# Mutating an antibody Fv against ribonuclease VapC

The binder covered a mostly helical surface of ribonuclease VapC from Actinomycetota, where a patch of leucines and aromatic residues lay among arginines and aspartates, next to a short loop. Nothing here was measured at the bench: both the structures and the effects on binding were computed.

Target sequence: MSVSVCVDSCVAFKWFAPADEPGLEEALALLRAHRDGEIALVAPSLLRAEVTNSLRYSGCGLDALQGAVQDLTRFHIEFVEPDDGILSHAAALALEHGISVYDAIFLAVAIQRKCALVSADRKAFGRITPSVCEIKLL

Starting Fv: VH: EVQLVESGGGLVQPGGSLRLSCAASGFKIRIRAIHWVRQAPGKGLEWVASIDGLDGGTSYADSVKGRFTISADTSKNTAYLQMNSLRAEDTAVYYCARDHSQDGDKYLDYWGQGTLVTVSS VL: DIQMTQSPSSLSASVGDRVTITCRASQSIGNALAWYQQKPGKAPKLLIYSASTLQSGVPSRFSGSRSGTDFTLTISSLQPEDFATYYCQQSYSDSGEPLTFGQGTKVEIK

Computed backbone of the complex, before any changes:
């Protein structure tokens, strides 16, 4: 069984970003490792909407947006639908750490899956201690 | 919008060389595969080569192995086909196309306009 | 080695006709088959992938089906813009690499 790694939307956005995007090579290395079976990428299904929205506001046309939606599917990332348990835990994490419920859902999924969360969002995750969840900041 | 634009075709003598370019826009080749497919005048389609943008892996048809080299410059979002030791039977319109892979199966969802390569004395 | 036998090589039809084109694979390929349309002087255009899934923007008069190793492209009511050459393409290979195309079917106006 491959080791699971949870990614957030800012990491996945980098797969589609311009060549000068910070942390691009680190983000691509995760995707390569996932395709090669070295790790198993997981994320809340919310990631799909957040990446699509970020690309929309980065100026992508319709074909590019629809292509990115298809790419997220073809990468075979394990998407987790938040149930009441995940959402209740995310609410507690959001209040405890002063982050949005949306960000806390990523944290809750990583905790449930007992895996690290990889992010570039220092504001949301920079103060999370390893006793809560292992965080790798790009 | 997704576009692929080939360039670099022309007339060349047998034994000569050409380099074709495939400039992509509307997507990033670094997360897709790019294929070259050719069509001789009045003939059907023949796959030539592919490159995986993510890991740089390449594949070639037996008819071109050792003579053609596919490459990519992901910073320019462009793929290339270096064609050496050209023969008359390499005369064709050369298309580049984007891989629309689903579950490992390969389909070509966007194609360029093609560039003509003529190998003649 | 997977061979694709496409038939017929050409056919004549009138606007409004139902047209069928067949591809047979030399071995099982599951649903790993695509259909392309090519008009003179133009690049091929993907119509159907995974044997029966319609590509975005392709009119619903086009459909694909599979029975065993036999694959069929159907145009339910031929339109003037459908006069073209059609290719099947297998995307599964016993070596895992080459794409192979059928020889094509030219659909001409009667």
């Amino acid at each position: 069984m491959s080791v699971s790694v949870c990614v957030d939307s800012c990491v996945a956005f980098k797969w589609f970003a311009p060549a000068d995007e910070p942390g691009l090579e680190e983000a691509l290395a995760l995707l390569r490792a996932h395709r090669d079976g070295e790790i198993a990428l997981v994320a809340p299904s919310l990631l799909r909407a957040e990446v699509t929205n970020s690309l929309r506001y980065s100026g992508c046309g319709l074909d590019a947006l629809q292509g990115a939606v298809q790419d997220l599917t073809r990468f075979h990332i394990e998407f987790v639908e938040p149930d009441d348990g995940i959402l209740s835990h995310a609410a507690a994490l959001a209040l405890e750490h002063g982050i949005s419920v949306y960000d806390a859902i990523f944290l809750a999924v990583a905790i449930q899956r007992k895996c690290a969360l990889v992010s570039a969002d220092r504001k949301a995750f920079g103060r999370i201690t390893p006793s809560v969840c292992e965080i790798k900041l790009l | 919008e997704v576009q692929l634009v080939e360039s670099g075709g022309g007339l060349v003598q047998p034994g000569g060389s050409l380099r074709l370019s495939c400039a992509a826009s509307g997507f990033k080749i670094r997360i897709r595969a790019i294929h070259w497919v050719r069509q001789a005048p009045g003939k059907g389609l023949e796959w030539v080569a592919s490159i995986d943008g993510l890991d740089g892996g390449t594949s070639y048809a037996d008819s071109v192995k050792g003579r053609f080299t596919i490459s990519a410059d992901t910073s320019k979002n462009t793929a290339y086909l270096q064609m050496n030791s050209l023969r008359a039977e390499d005369t064709a319109v050369y298309y580049c196309a984007r891989d629309h892979s689903q579950d490992g199966d390969k389909y070509l969802d966007y194609w360029g306009q093609g560039t003509l390569v003529t190998v003649s004395s | 080695d997977i061979q694709m036998t496409q038939s017929p090589s050409s056919l004549s039809a009138s606007v409004g006709d139902r047209v069928t084109i067949t591809c047979r694979a030399s071995q099982s390929i599951g649903n790993a088959l695509a259909w392309y349309q090519q008009k003179p002087g133009k690049a091929p255009k993907l119509l159907i992938y995974s044997a029966s899934t319609l590509q975005s923007g392709v009119p619903s008069r086009f459909s694909g089906s599979r029975s065993g190793t036999d694959f069929t492209l159907t145009i339910s009511s031929l339109q003037p813009e459908d006069f073209a050459t059609y290719y099947c393409q297998q995307s599964y290979s016993d070596s895992g690499e080459p794409l192979t195309f059928g020889q094509g079917t030219k659909v001409e106006i009667k």

Numbering runs sequentially along each chain rather than by an antibody scheme. Binder residues are marked VH or VL, and those without a prefix belong to the target.

In the starting model, VH Arg30 in CDR-H1 hydrogen-bonded to the target's backbone. VH Lys28 lay against Phe16, VH Ile31 touched Phe16 and Phe75, and VH Arg32 paired with Asp71. From CDR-H2, VH Leu54 rested on the helix carrying Arg35, which formed salt bridges with VH Asp52 and VH Asp55. Each mutant was compared with its parent, the best design up to that point.

## 1. VH Arg30Leu

Once VH Arg30Leu was introduced, the Fv became a far weaker binder in the prediction. The arginine had hydrogen-bonded to the backbone of Lys14, Trp15 and Ala17 while lying across Leu24 and Leu28. The mutant could not be placed reliably, so it had no new contacts to interpret. A leucine side chain donates no hydrogen bonds, and I suspect that an anchor had been lost.

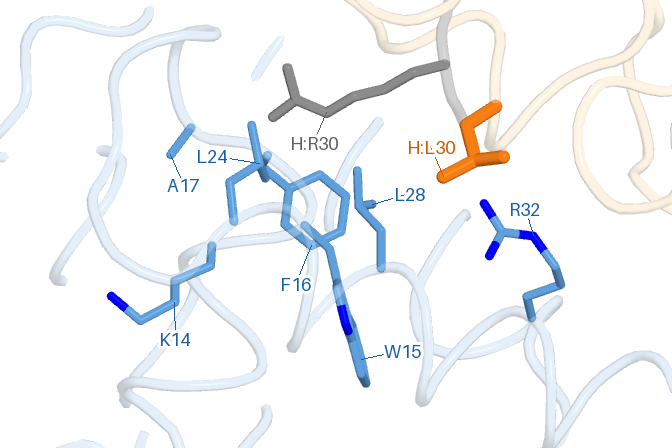
VH Arg30Leu near Lys14, Trp15, Ala17, Leu24 and Leu28, with the old side chain gray, the new one orange and the target's residues blue. Only one of the repeated predictions is pictured each time, with dashes for its possible hydrogen bonds; a bond that most other predictions lack is treated as absent in the text.

## 2. VH Arg32Glu

VH Arg32Glu was flagged for a predicted loss of affinity and was dropped. The arginine had formed a salt bridge with Asp71 while sitting near the positive Arg74. Glutamate reversed this, pairing with Arg74 and facing Asp71, so it probably just traded one repulsion for another. Despite some new contacts elsewhere, the hydrogen bonds from VH Arg30 to Lys14 and from VH Ile31 to Arg74 were lost.

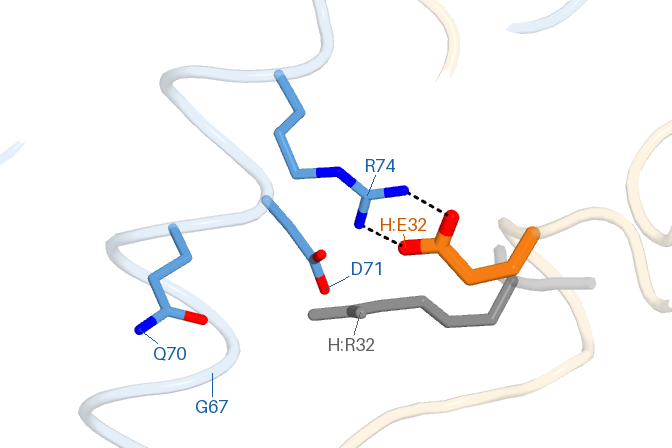
VH Arg32Glu beside the target's Asp71 and Arg74.

## 3. VH Leu54Tyr

The sequence containing VH Leu54Tyr was predicted to bind far more loosely. Leucine had nestled against Leu31, Arg32 and Arg35 of the target, whereas the mutant gave no trustworthy binding mode. The site may have had too little room for a long, rigid ring, and the leucine stayed.

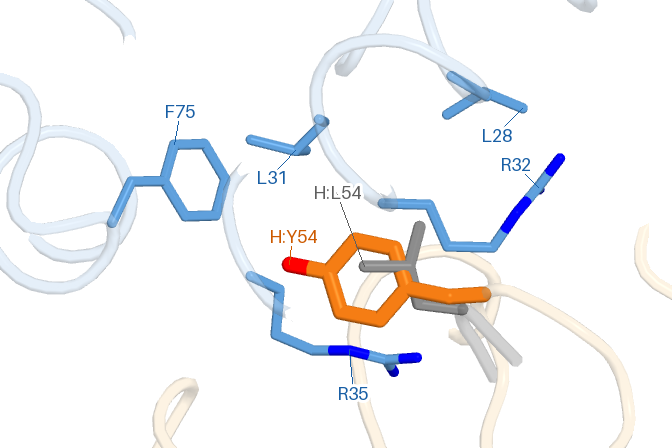
VH Leu54Tyr with the target's Leu28, Leu31, Arg32, Arg35 and Phe75.

## 4. VH Ser101Tyr

The binder bearing VH Ser101Tyr was computed to engage the target much less tightly than the parent did. This CDR-H3 serine had only grazed Arg74, so lost contacts hardly explained the result. With no dependable model of the mutant complex, I can only guess that the ring crowded the interface or disturbed the loop. The starting design remained the parent.

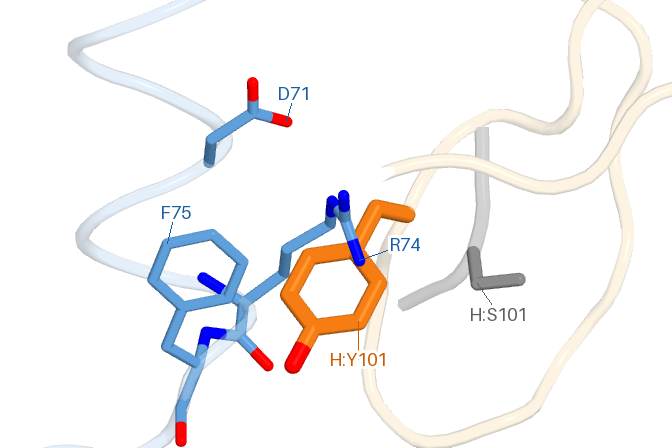
VH Ser101Tyr laid onto the parent's pose, near Asp71, Arg74 and Phe75.

## 5. VH Arg32Tyr

Predicted affinity increased following VH Arg32Tyr, and this mutant became the parent. The salt bridge to Asp71 disappeared, but so did the like charge beside Arg74, and the tyrosine both hydrogen-bonded to and packed against the two residues. A neutral ring whose hydroxyl can donate and accept seemed to suit this pair of opposite charges better than arginine or glutamate had.

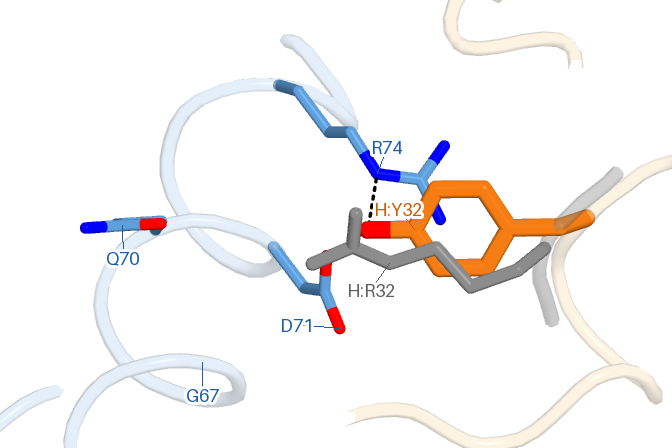
VH Arg32Tyr alongside Gln70, Asp71 and Arg74.

## 6. VH Asp55Glu

With VH Asp55Glu in place, the modelled Fv was neither appreciably tighter nor weaker, and the aspartate was kept. Glutamate preserved the salt bridge to Arg35 and added packing against the target's Arg32 and Arg35. It also brought its charge near Asp36, while VH Tyr32 lost its hydrogen bond to Arg74, so gains and costs may have cancelled.

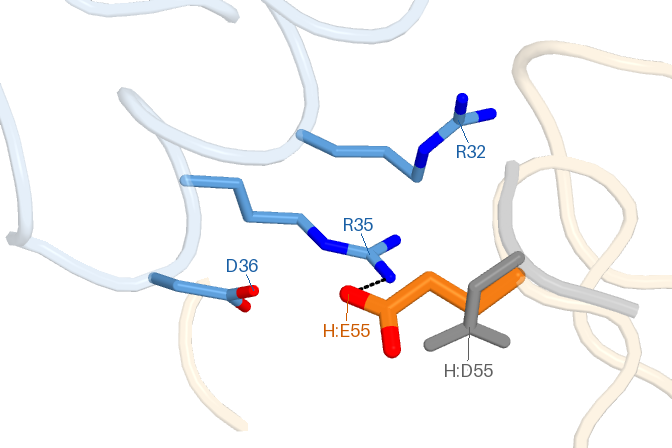
VH Asp55Glu with the target's Arg32, Arg35 and Asp36.

## 7. VH His100Phe

The prediction flagged VH His100Phe as a gain in affinity, and it was carried forward. Histidine had scarcely reached Arg74, whereas phenylalanine lay against it, as aromatic rings often do with arginine. The Fv also shifted, bringing VH Ile31 onto Trp15, VH Leu54 onto Leu28 and VH Asp55 into a salt bridge with the target's Arg32. Hydrogen bonds to Lys14 and Asp63 were given up. The benefit could have come from the ring, the new seating or both.

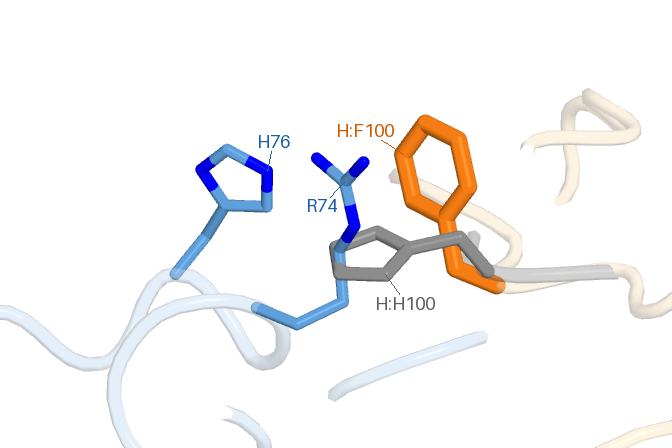
VH His100Phe near Arg74 and His76, with the old binder laid onto the new pose.

## 8. VH Phe100Leu

The sequence containing VH Phe100Leu bound far more loosely in the calculation. Leucine made only glancing contact with Arg74, and the Fv moved again, regaining some backbone hydrogen bonds but losing the recently acquired contacts with the target's Trp15, Leu28 and Arg32. Hydrophobicity alone was apparently insufficient here, which pointed to a role for the flat ring.

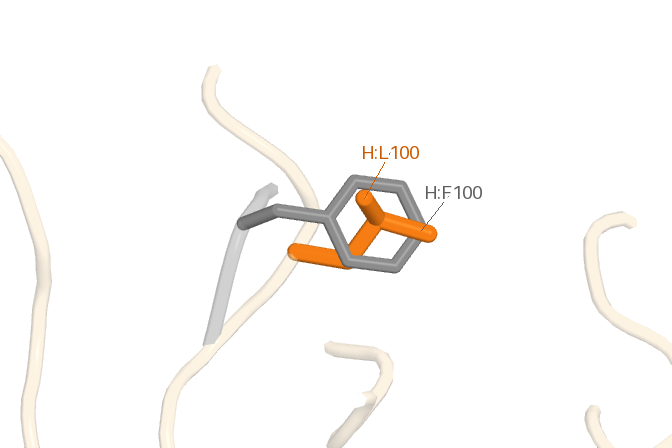
VH Phe100Leu, with the old binder laid onto the new pose and no target residue near enough to draw.

## 9. VH Phe100Tyr

The Fv bearing VH Phe100Tyr was predicted to hold the target less tightly than the parent did. Tyrosine actually touched more of it, contacting Arg35 and Phe75 as well as Arg74, to which it also made a backbone hydrogen bond. However, VH Ile31 left Trp15, VH Arg98 lost a salt bridge to Asp71, and VH Gln102 switched its hydrogen bond from His76 to the backbone of His34. Accommodating the hydroxyl perhaps cost more than it returned, and phenylalanine stayed.

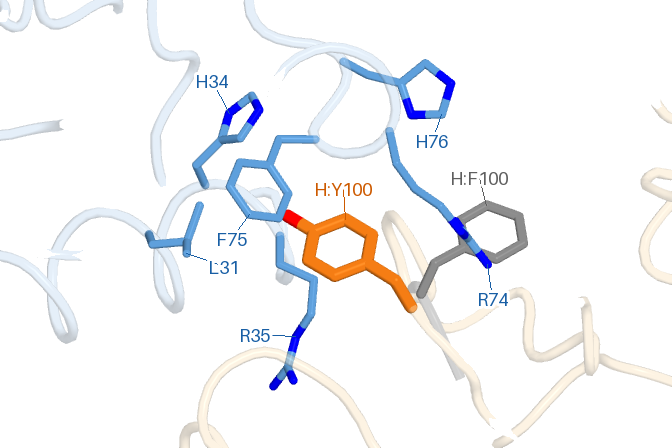
VH Phe100Tyr among His34, Arg35, Arg74, Phe75 and His76.

## 10. VH Gln102His

Computed affinity was roughly maintained after VH Gln102His, which was not adopted. Glutamine had both touched and hydrogen-bonded to His76, and histidine kept only the packing. That hydrogen bond was probably worth little, as is common where water can replace the partner.

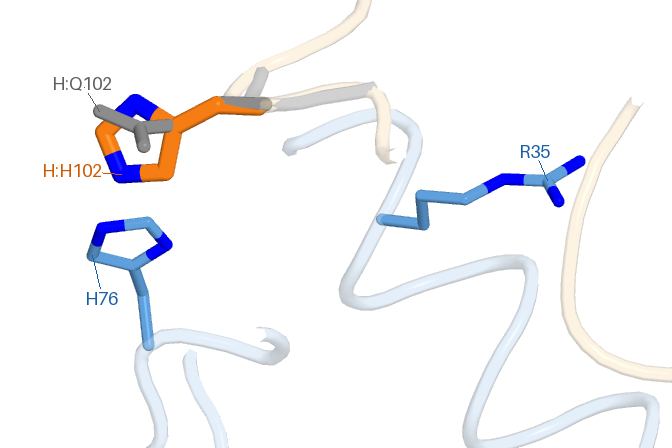
VH Gln102His beside Arg35 and His76.

## 11. VH Gln102Phe

Once VH Gln102Phe went in, the Fv became a tighter predicted binder and the new parent. The side chain left His76 and settled among Leu31, His34, Arg35, Arg74 and Phe75. As the pose shifted, VH Ile31 lost packing on Trp15, Leu31 and Asp71, while backbone hydrogen bonds returned at Lys14, Asp63 and Arg74. I would attribute the gain to covering a partly nonpolar site that the more polar glutamine and histidine had not occupied in the preceding comparison.

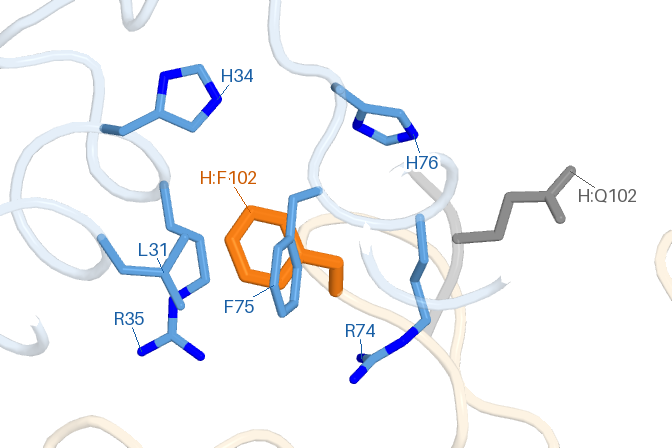
VH Gln102Phe among Leu31, His34, Arg35, Arg74 and Phe75, with the old binder laid onto the new pose.

## 12. VH Ser101His

VH Ser101His drew a flag for lower predicted affinity and was discarded. Serine's backbone hydrogen bond to Arg74 gave way to a bond from histidine to Arg35. Although VH Phe100 gained packing on Asp71, Arg74 and Phe75, three other residues, VH Ile31, VH Tyr32 and VH Phe102, each lost a contact with Arg74. Together with the earlier tyrosine, this suggested that the loop needed a small residue here.

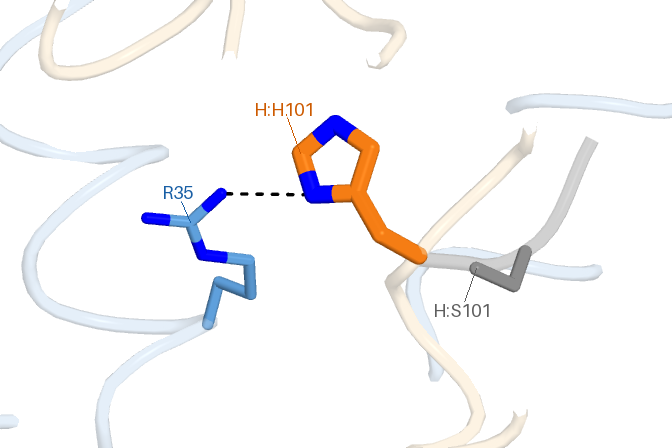
VH Ser101His next to Arg35.

## 13. VH Gly26His

The sequence containing VH Gly26His was modelled as binding about as tightly as the parent, which was retained. This CDR-H1 glycine had only brushed Ala64, and histidine reached out to rest on Asp63. The added contact was presumably too peripheral to matter.

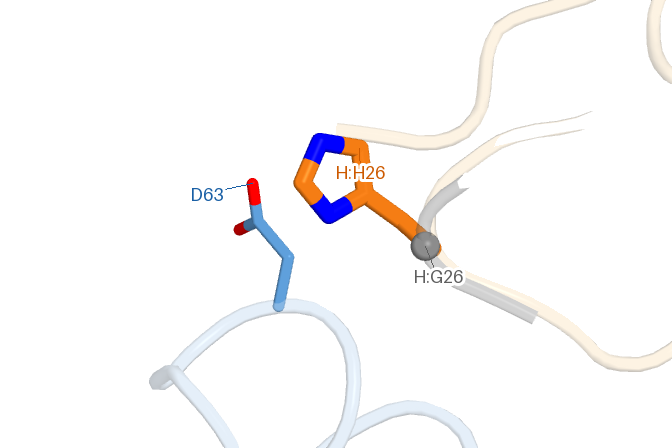
VH Gly26His next to Asp63.

## 14. VH Asp55Asn

The binder bearing VH Asp55Asn was expected to engage the target about as tightly as the parent did, and it was not taken forward. Asparagine gave up the salt bridge to Arg35 and most of the contact with the target's Arg32, but it also removed a negative charge from beside Asp36. Either these effects balanced or, as the glutamate mutant also hinted, the position contributed little.

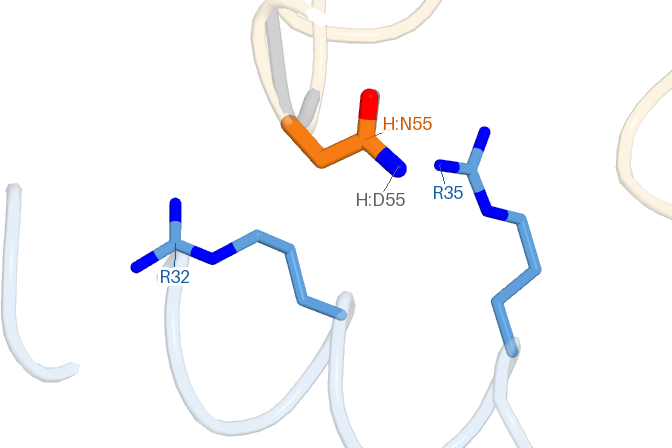
VH Asp55Asn near the target's Arg32 and Arg35.

## The final design and what the target wanted

The best design carried VH Arg32Tyr, VH His100Phe and VH Gln102Phe, with VL unchanged. It was predicted to bind far better than the starting Fv, through a confidently modelled interface made by VH.

Final Fv: VH: EVQLVESGGGLVQPGGSLRLSCAASGFKIRIYAIHWVRQAPGKGLEWVASIDGLDGGTSYADSVKGRFTISADTSKNTAYLQMNSLRAEDTAVYYCARDFSFDGDKYLDYWGQGTLVTVSS VL: DIQMTQSPSSLSASVGDRVTITCRASQSIGNALAWYQQKPGKAPKLLIYSASTLQSGVPSRFSGSRSGTDFTLTISSLQPEDFATYYCQQSYSDSGEPLTFGQGTKVEIK

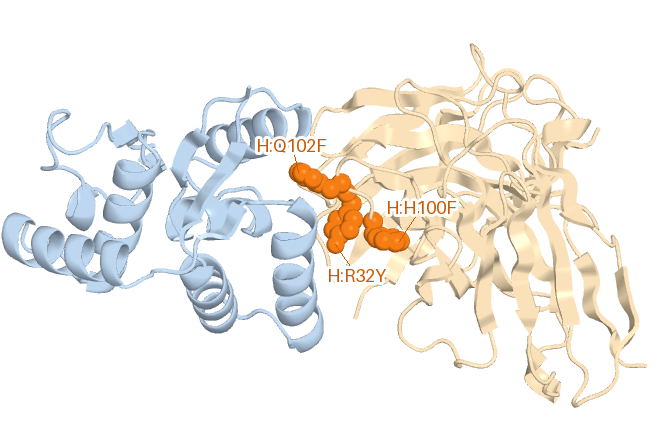
The whole final complex, with the target pale blue, the binder pale orange and the side chains that differ from the start as orange spheres.

The predictions favored keeping arginine at VH 30 to bond to the backbone around Trp15, and leucine at VH 54 against Leu31 and Arg35. VH Ile31 on Phe16 and Phe75, VH Asp52 on Arg35 and VH Asp103 on His76 also supported the interface, although they were never varied.

Around Arg74, the predictions favored particular aromatic residues: tyrosine at VH 32 across Asp71 and Arg74, phenylalanine at VH 102 against Leu31 and Phe75, and phenylalanine at VH 100. The last of these retained only a backbone hydrogen bond to Arg74 in the final model, so its ring may have served partly to shape the loop.

The models disfavored leucine at VH 30, either charge at VH 32, tyrosine at VH 54, leucine or tyrosine at VH 100, and bulky rings in place of the small serine at VH 101. They were largely indifferent to the mutations tried at VH 26 and VH 55.